The target was a BC1872 family protein from Paenibacillus.

Target sequence: MTREEILKLEGRLLDAAVAKHVMGWTDFTPIDPDYDFTVRANGRNSNYATSPDGKRTWFPVYHREISSAWEVLNKLIQLGMEINVGFYEKWDCAIDYRGTQYDEQAETAPEAICKASLLAVLGI

Starting nanobody, numbered sequentially along its chain: QVQLVESGGGLVQAGGSLRLSCAASGFIVGNEGMYWYRQAPGKEREWVAAIFTPDDGTEYADSVKGRFTISRDNAKNTVYLQMNSLKPEDTAVYYCYVFLIFDYWGQGTQVTVSA

Predicted complex (target, then binder):
């Protein structure tokens, strides 16, 4: 898994990666990139996983919902990371952790937060 | 490199049994939720069974409950689907699935149940 591969993640795939690697979700269903929360006629849902507290439900839309992206920031703070989110032509999330800086830009703040958080947690 | 390879499919009479295998490489199956899906001709891919972490809890689609059993052998890094009391309606390509950083699907194995 490379930095380049992470930077190509978008939408619900980006959300799933954040849920798994940053927020501690497990047991992921297949990811449906076309919907936030997919309900199938037979009760089979996509974009579903087990939350850190053991509940099966849809993982958050971290890449688009600012309140969900805020939860990611709080998790990073709990992990001991120092964070700066700013805007200059694009949104930037810069994370300092254990002497290394992880930094990514995106068109929106939630996207920048999601991508930078993955790089920092995975150490790449 | 992550890879899933299904095997064990074939032609069987109604009422018969088959055991499908999903051999995994590039990750440890015991650390992940693993799924079996199937796709019949002209239909959408549908969920069949799941095995969850860490306690190997299982869930099944209503149409297969009591007939199919999902399991895994962590020493062989392999997930199984034991299929008993097979019906013509079980005819499909069967796929195993895992999520890591991306979706990973196997190539599928054909199961055909004759009346």
């Amino acid at each position: 898994m490379t930095r380049e591969e992470i930077l190509k993640l978008e939408g619900r795939l980006l959300d799933a990666a954040v849920a798994k690697h940053v927020m501690g979700w497990t047991d992921f269903t297949p990811i449906d990139p076309d919907y936030d929360f997919t309900v199938r006629a037979n009760g089979r849902n996509s974009n579903y996983a087990t939350s850190p507290d053991g509940k099966r439900t849809w993982f958050p839309v971290y890449h688009r919902e600012i309140s969900s992206a805020w939860e990611v920031l709080n998790k990073l703070i709990q992990l001991g990371m120092e964070i700066n989110v700013g805007f200059y032509e694009k949104w930037d999330c810069a994370i300092d952790y254990r002497g290394t800086q992880y930094d990514e830009q995106a068109e929106t703040a939630p996207e920048a937060i999601c991508k930078a958080s993955l790089l920092a947690v995975l150490g790449i | 490199q992550v890879q899933l390879v299904e095997s064990g499919g074939g032609l069987v009479q109604a009422g018969g049994s088959l055991r499908l295998s999903c051999a995994a490489s590039g990750f440890i199956v015991g650390n992940e939720g693993m799924y079996w899906y199937r796709q019949a001709p002209g239909k959408e891919r549908e969920w069949v069974a799941a095995i969850f972490t860490p306690d190997d809890g299982t869930e099944y689609a209503d149409s297969v409950k009591g007939r199919f059993t999902i399991s895994r052998d962590n020493a062989k890094n392999t997930v199984y689907l034991q299929m008993n009391s097979l019906k013509p309606e079980d005819t499909a390509v069967y796929y195993c699935y895992v999520f890591l950083i991306f979706d990973y699907w196997g190539q599928g194995t054909q199961v055909t149940v004759s009346a």

Every structure and binding outcome here came from prediction, and none was measured.

The first design changed I to V at position 101, in the binder's CDR3, and was predicted to weaken binding. I101 had rested against the target's M1, L9 and A17. The shorter valine kept M1 and L9 but traded A17 for H21, and probably filled this largely nonpolar site less well. A new hydrogen bond from binder Y35 to the target's F28 backbone did not compensate, and the starting nanobody remained the running best.

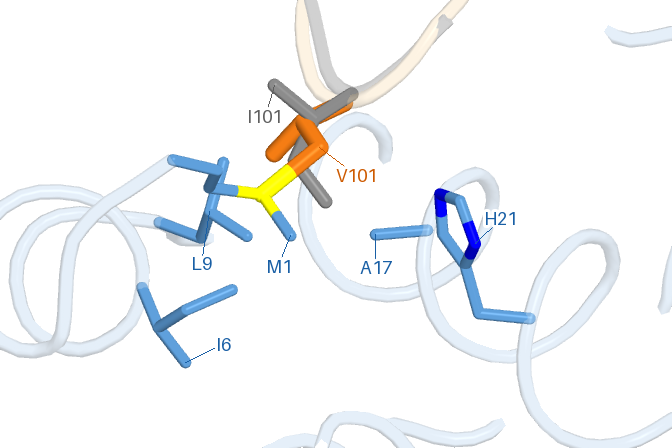
I to V at position 101, with the old side chain gray, the new one orange and target M1, I6, L9, A17 and H21 blue. Each close-up shows one of several predicted models, with close polar atoms joined by dashes; the discussion ignores those that don't recur across predictions.

With Y to L at position 35, in CDR1, predicted affinity increased. The tyrosine had lain along the target's D27, F28 and T29, hydrogen bonding to the D27 backbone and to R56, whereas leucine only grazed F28 and P30. Elsewhere, binder E59 gained a salt bridge to target R44, and binder F52 lost contact with target R56. The contacts did not readily explain the gain, though the tyrosine hydroxyl may have cost more to bury than its bonds repaid. This design became the running best.

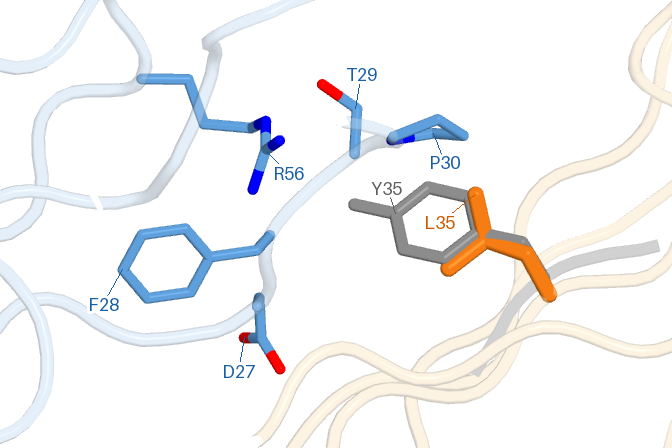
Y to L at position 35, beside target D27, F28, T29, P30 and R56.

The next design combined L to Y at position 35, F to L at position 99 and I to D at position 101, and was computed to be strongly unfavorable. Y35 recovered its earlier contacts. In CDR3, L99 kept the target's F28 and I31 but lost A16 and A17, and met K20 only through a backbone hydrogen bond. D101 touched only target M1, and binder L100 and D103 lost hydrogen bonds to the target. A charge in a nonpolar site was a plausible cause, but no edit could be blamed alone, and none was kept.

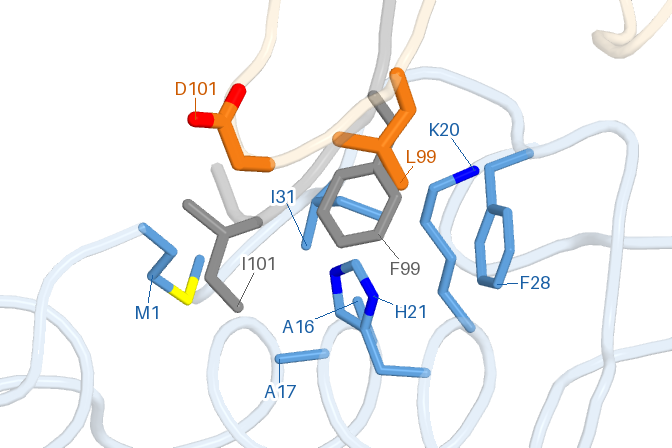
F to L at position 99 and I to D at position 101, with target M1, A16, A17, K20, H21, F28 and I31.

Together, I to T at position 28, I to W at position 101 and D to N at position 103 were predicted to strengthen binding. Binder position 28, in CDR1, made no lasting target contact before or after. W101 retained the target's M1, L9 and A17 and also reached I6, H21, L118 and L122. N103 preserved the aspartate's contact and backbone hydrogen bond with target I31 and added P30, while binder F102 shifted from target E5 to M1. The broad tryptophan ring covering more nonpolar surface was the likeliest explanation, although its contribution was not isolated. All three edits entered the running best.

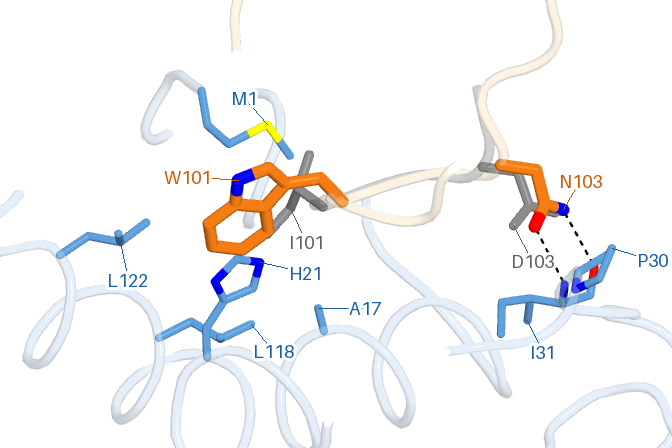
I to W at position 101 and D to N at position 103, with target M1, A17, H21, P30, I31, L118 and L122.

Predicted affinity decreased sharply after N to Y at position 103. The asparagine had fitted against the target's P30 and I31 and hydrogen bonded to the I31 backbone. With tyrosine, the nanobody could not be placed reliably, leaving no new contacts to interpret. The ring may have been too bulky for a spot suited to a short polar group, and N103 stayed.

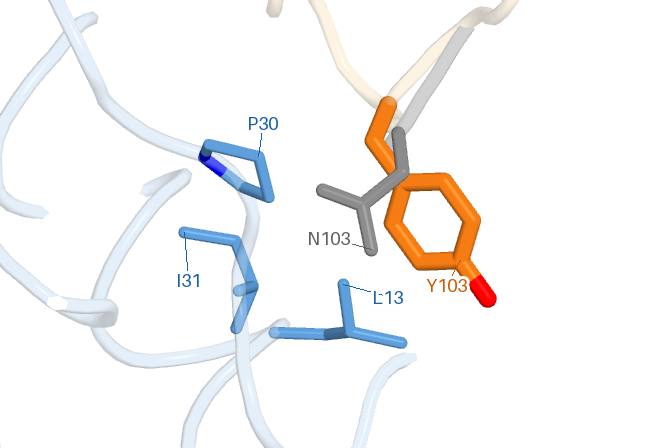
N to Y at position 103, near target L13, P30 and I31.

A design carrying E to Q at position 59, Y to W at position 97 and W to F at position 101 was expected to hurt binding badly. Its placement on the target was uncertain. The edits removed the CDR2 charge that had paired with target R44, enlarged the CDR3 ring lying on target T29 and P30, and shrank the ring spanning the nonpolar site. Any of these could have mattered, and the running best was unchanged.

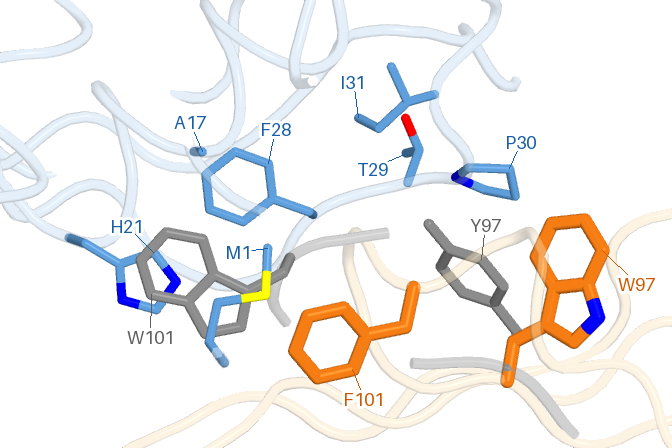
W to F at position 101 and Y to W at position 97, laid onto the earlier design's pose, with target M1, A17, H21, F28, T29, P30 and I31.

On its own, F to L at position 99 was predicted to weaken binding greatly. F99 had sat among the target's A16, K20, F28 and I31, linking a helix to the neighboring loop, and the leucine design yielded no dependable complex. Since leucine is also hydrophobic, the size and flat shape of the ring probably mattered. F99 was retained.

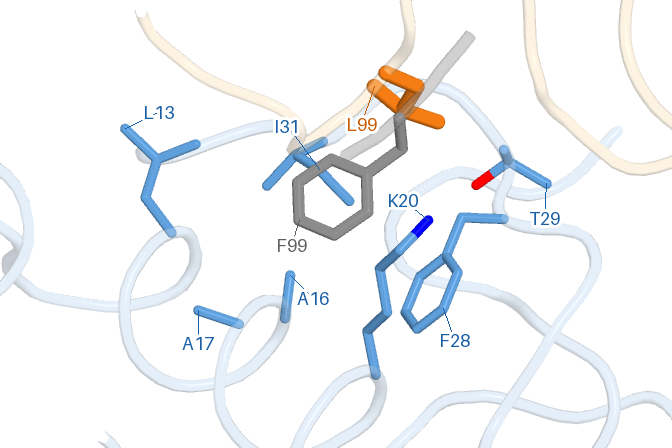
F to L at position 99, among target L13, A16, A17, K20, F28, T29 and I31.

Combining G to R at position 33, Y to F at position 97 and F to H at position 99 was computed to be highly unfavorable. No trustworthy binding arrangement emerged. In CDR1, the G33 backbone had hydrogen bonded to target D27, a close approach that arginine might obstruct. F97 lacked the tyrosine hydroxyl, and H99 put a smaller, more polar ring into mostly nonpolar surroundings. These effects could not be separated, and the design was dropped.

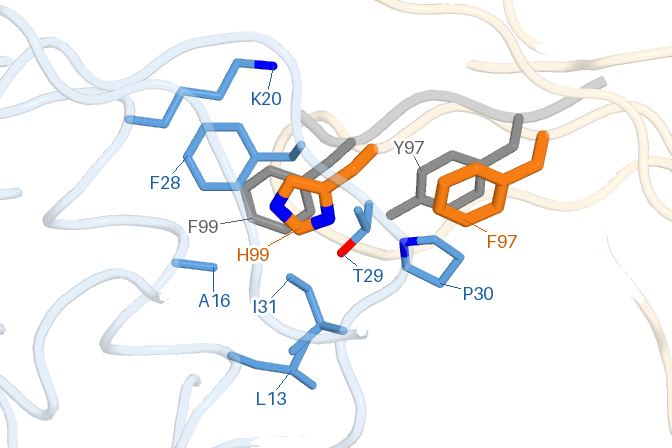
F to H at position 99 and Y to F at position 97, with target L13, A16, K20, F28, T29, P30 and I31.

The edit L to F at position 35 was expected to help binding. Leucine had only brushed the target's F28, T29 and P30, while phenylalanine lay against D27, F28 and T29, as the original tyrosine had. Taken together, the three residues suggested that this loop favored a flat ring without a hydroxyl. F35 joined the running best.

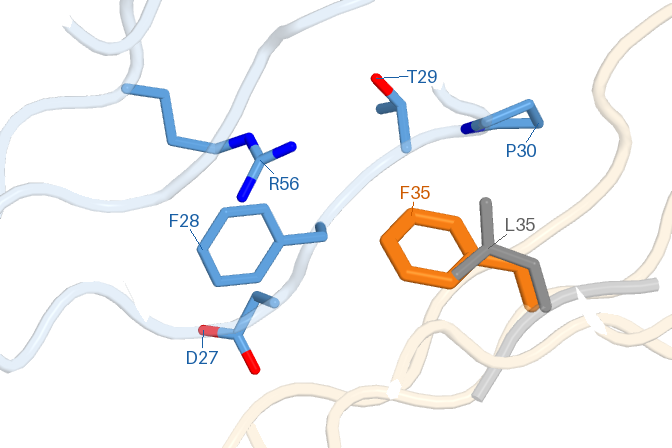
L to F at position 35, beside target D27, F28, T29, P30 and R56.

For Y to L at position 97, F to H at position 99 and L to D at position 100, predicted affinity decreased steeply. The model found no convincing placement. The design gave up the ring on target T29 and P30, made position 99 more polar, and added a charge where the binder's backbone had bonded to target H21. The responsible edit was unclear, and all were discarded.

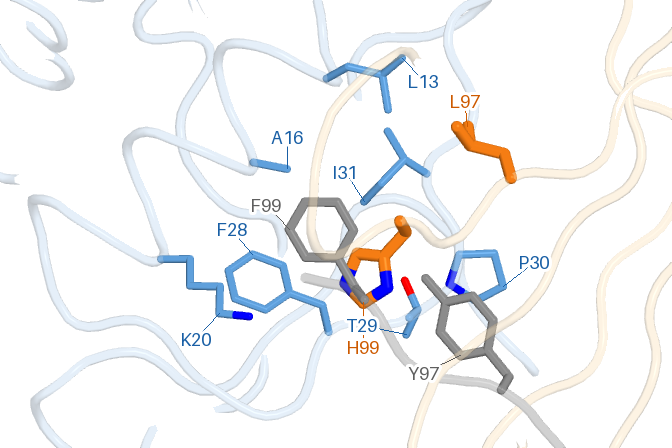
F to H at position 99 and Y to L at position 97, with target L13, A16, K20, F28, T29, P30 and I31.

Changing F to L at position 52, in CDR2, left predicted affinity about the same. Phenylalanine had touched the target's D27 and R56, and leucine kept only D27. The R56 contact therefore seemed to contribute little, and the running best kept F52.

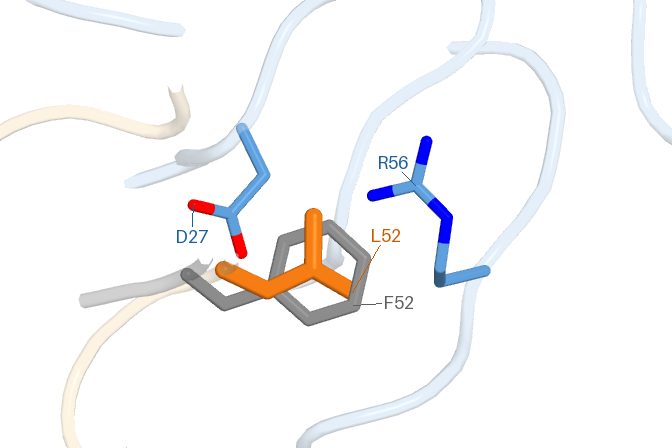
F to L at position 52, next to target D27 and R56.

Tested alone, Y to F at position 97 was computed to be roughly neutral. The ring still covered the target's T29 and P30, although its hydrogen bond to the T29 backbone disappeared, as did the one between binder L100 and target H21. The hydroxyl appeared dispensable, but with no gain Y97 stayed.

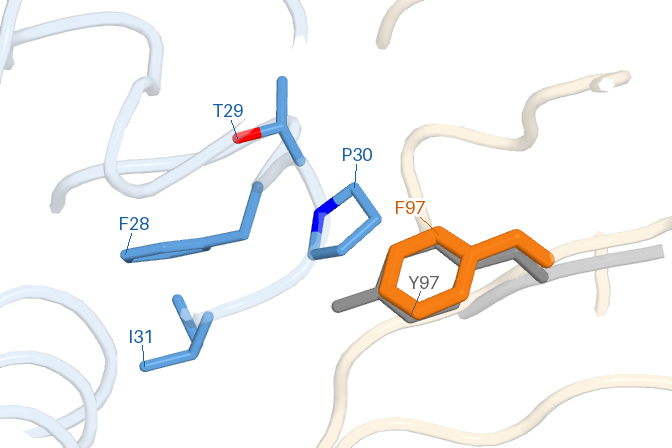
Y to F at position 97, with target F28, T29, P30 and I31.

Making G to F at position 33, L to I at position 100 and N to W at position 103 was predicted to weaken binding severely. The complex could not be modelled with confidence. The original residues had hydrogen bonded to the target's D27, H21 and I31, respectively. Large rings at 33 and 103 may have crowded these close approaches, though no single cause was established. None of the edits was carried forward.

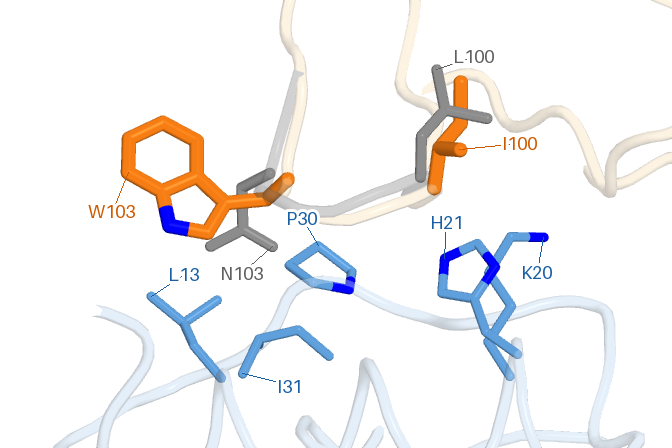
N to W at position 103 and L to I at position 100, laid onto the earlier design's pose, with target L13, K20, H21, P30 and I31.

The single edit Y to I at position 97 was expected to hurt binding greatly. Isoleucine touched target P30 but lost both the contact and the hydrogen bond with T29, and binder F35 lost its contact with target D27. Because phenylalanine had been tolerated without that hydrogen bond, the missing ring was the more likely cause. Y97 was kept.

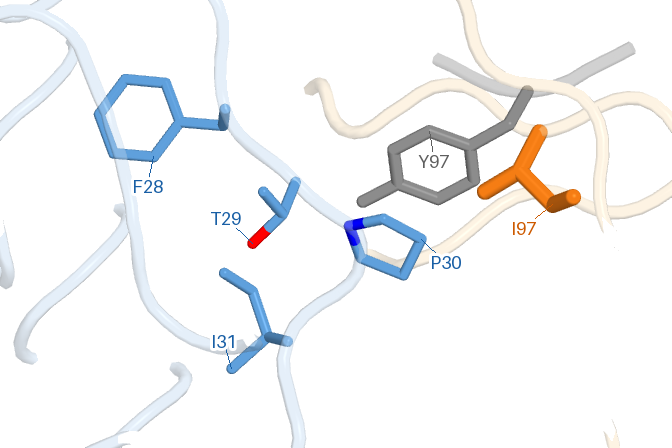
Y to I at position 97, with target F28, T29, P30 and I31.

Predicted affinity decreased with E to L at position 32, in CDR1. The glutamate had formed a salt bridge with target K20, whereas leucine merely skimmed K20 and D27. Such light contact apparently could not replace the charge pair, so E32 remained.

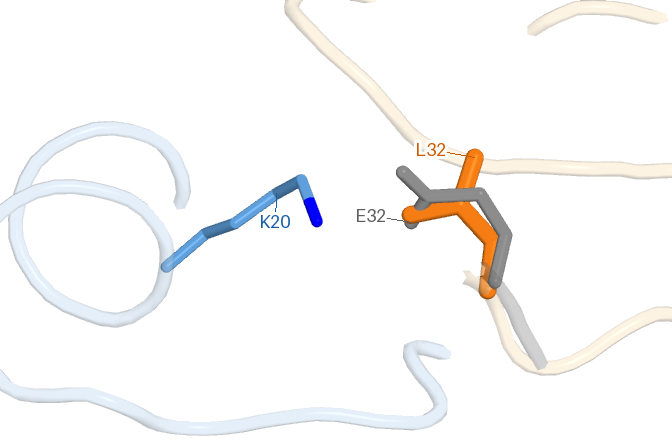
E to L at position 32, near target K20.

The edit F to Y at position 99 was expected neither to help nor to hurt appreciably. Tyrosine preserved the contacts with the target's A16, K20, F28 and I31 and added a hydrogen bond to the A17 backbone. That bond may only have offset the cost of burying the hydroxyl. The running best retained F99.

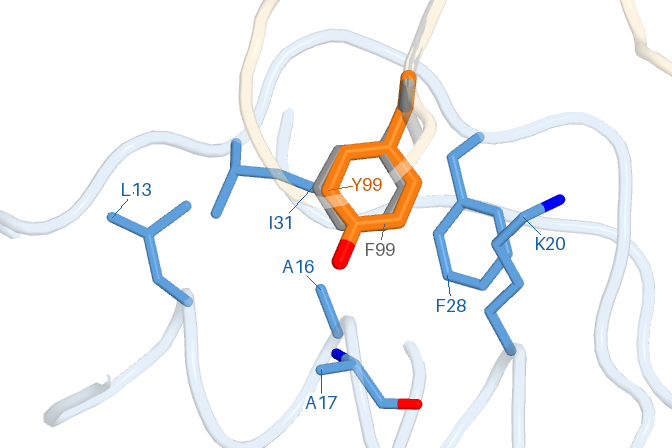
F to Y at position 99, among target L13, A16, A17, K20, F28 and I31.

Little change in binding was predicted for M in place of F, that is, F to M at position 52. Methionine reached both the target's D27 and R56, as phenylalanine had. Like the leucine result, this suggested that no ring was needed here, and the edit was not adopted.

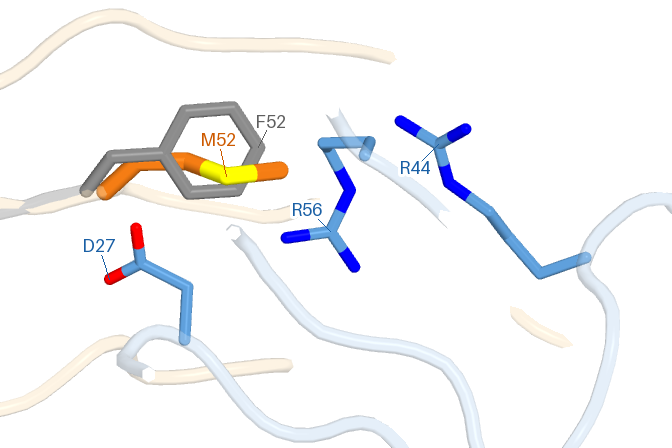
F to M at position 52, with target D27, R44 and R56.

A design with T to I at position 53, Y to A at position 97 and N to I at position 103 was computed to be very unfavorable. Its position on the target was unresolved. In CDR2, T53 had bonded to target D27 through both backbone and side chain, and isoleucine lacked the hydroxyl. A97 removed the ring from target T29 and P30, and I103 could not offer a side-chain hydrogen bond to target I31. Each loss was a plausible contributor, and the running best stood.

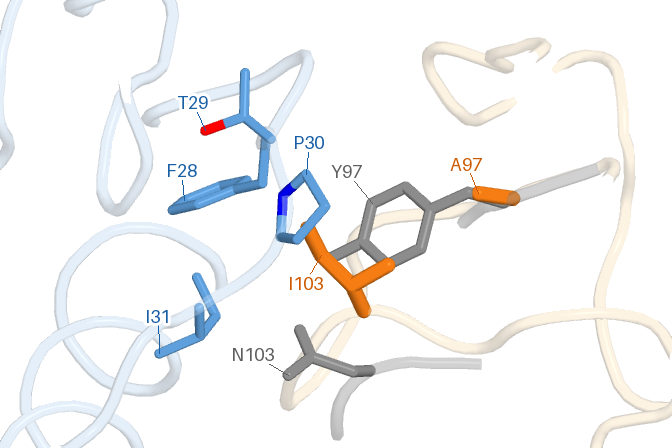
N to I at position 103 and Y to A at position 97, laid onto the earlier design's pose, with target F28, T29, P30 and I31.

The best design overall carried I to T at position 28, Y to F at position 35, I to W at position 101 and D to N at position 103. Its predicted affinity was far higher than the starting nanobody's, and its interface was modelled with confidence.

Final sequence: QVQLVESGGGLVQAGGSLRLSCAASGFTVGNEGMFWYRQAPGKEREWVAAIFTPDDGTEYADSVKGRFTISRDNAKNTVYLQMNSLKPEDTAVYYCYVFLWFNYWGQGTQVTVSA

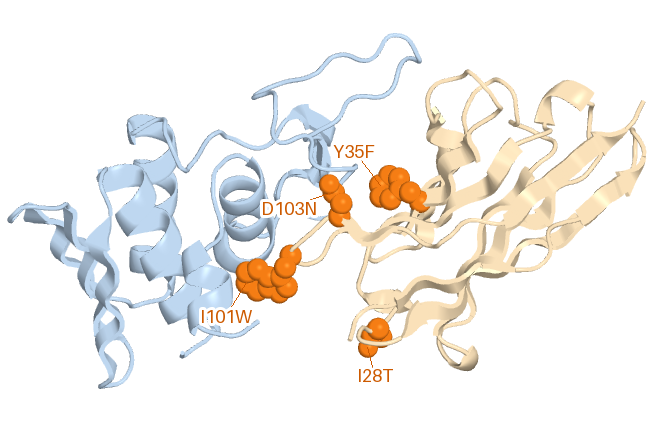
The whole final complex, with the target pale blue, the binder pale orange and side chains that differ from the start as orange spheres.

Overall, the predictions favored aromatic side chains on two adjoining target surfaces. On the helical side, binder position 101 did best with tryptophan, which spanned target M1, I6, L9, A17, H21, L118 and L122, although it arrived with other edits. Binder position 99 needed F or Y between target A16, K20, F28 and I31. Along the target loop from D27 to P30, binder position 35 preferred F, and position 97 accepted Y or F.

Around these rings, the predictions favored an acidic residue at binder position 32 facing target K20, and a short polar N or D at 103 bonding to the target's I31 backbone. Binder G33 and T53 held target D27 and seemed worth preserving, though they were changed only in combinations. Binder position 52 tolerated F, L or M. The edits to avoid were aliphatic replacements at 97 or 99, a smaller side chain at 101, a bulky ring at 103 and loss of the charge at 32. Extra hydrogen bonds from hydroxyls at 35, 97 or 99 brought no predicted advantage over a plain phenylalanine ring.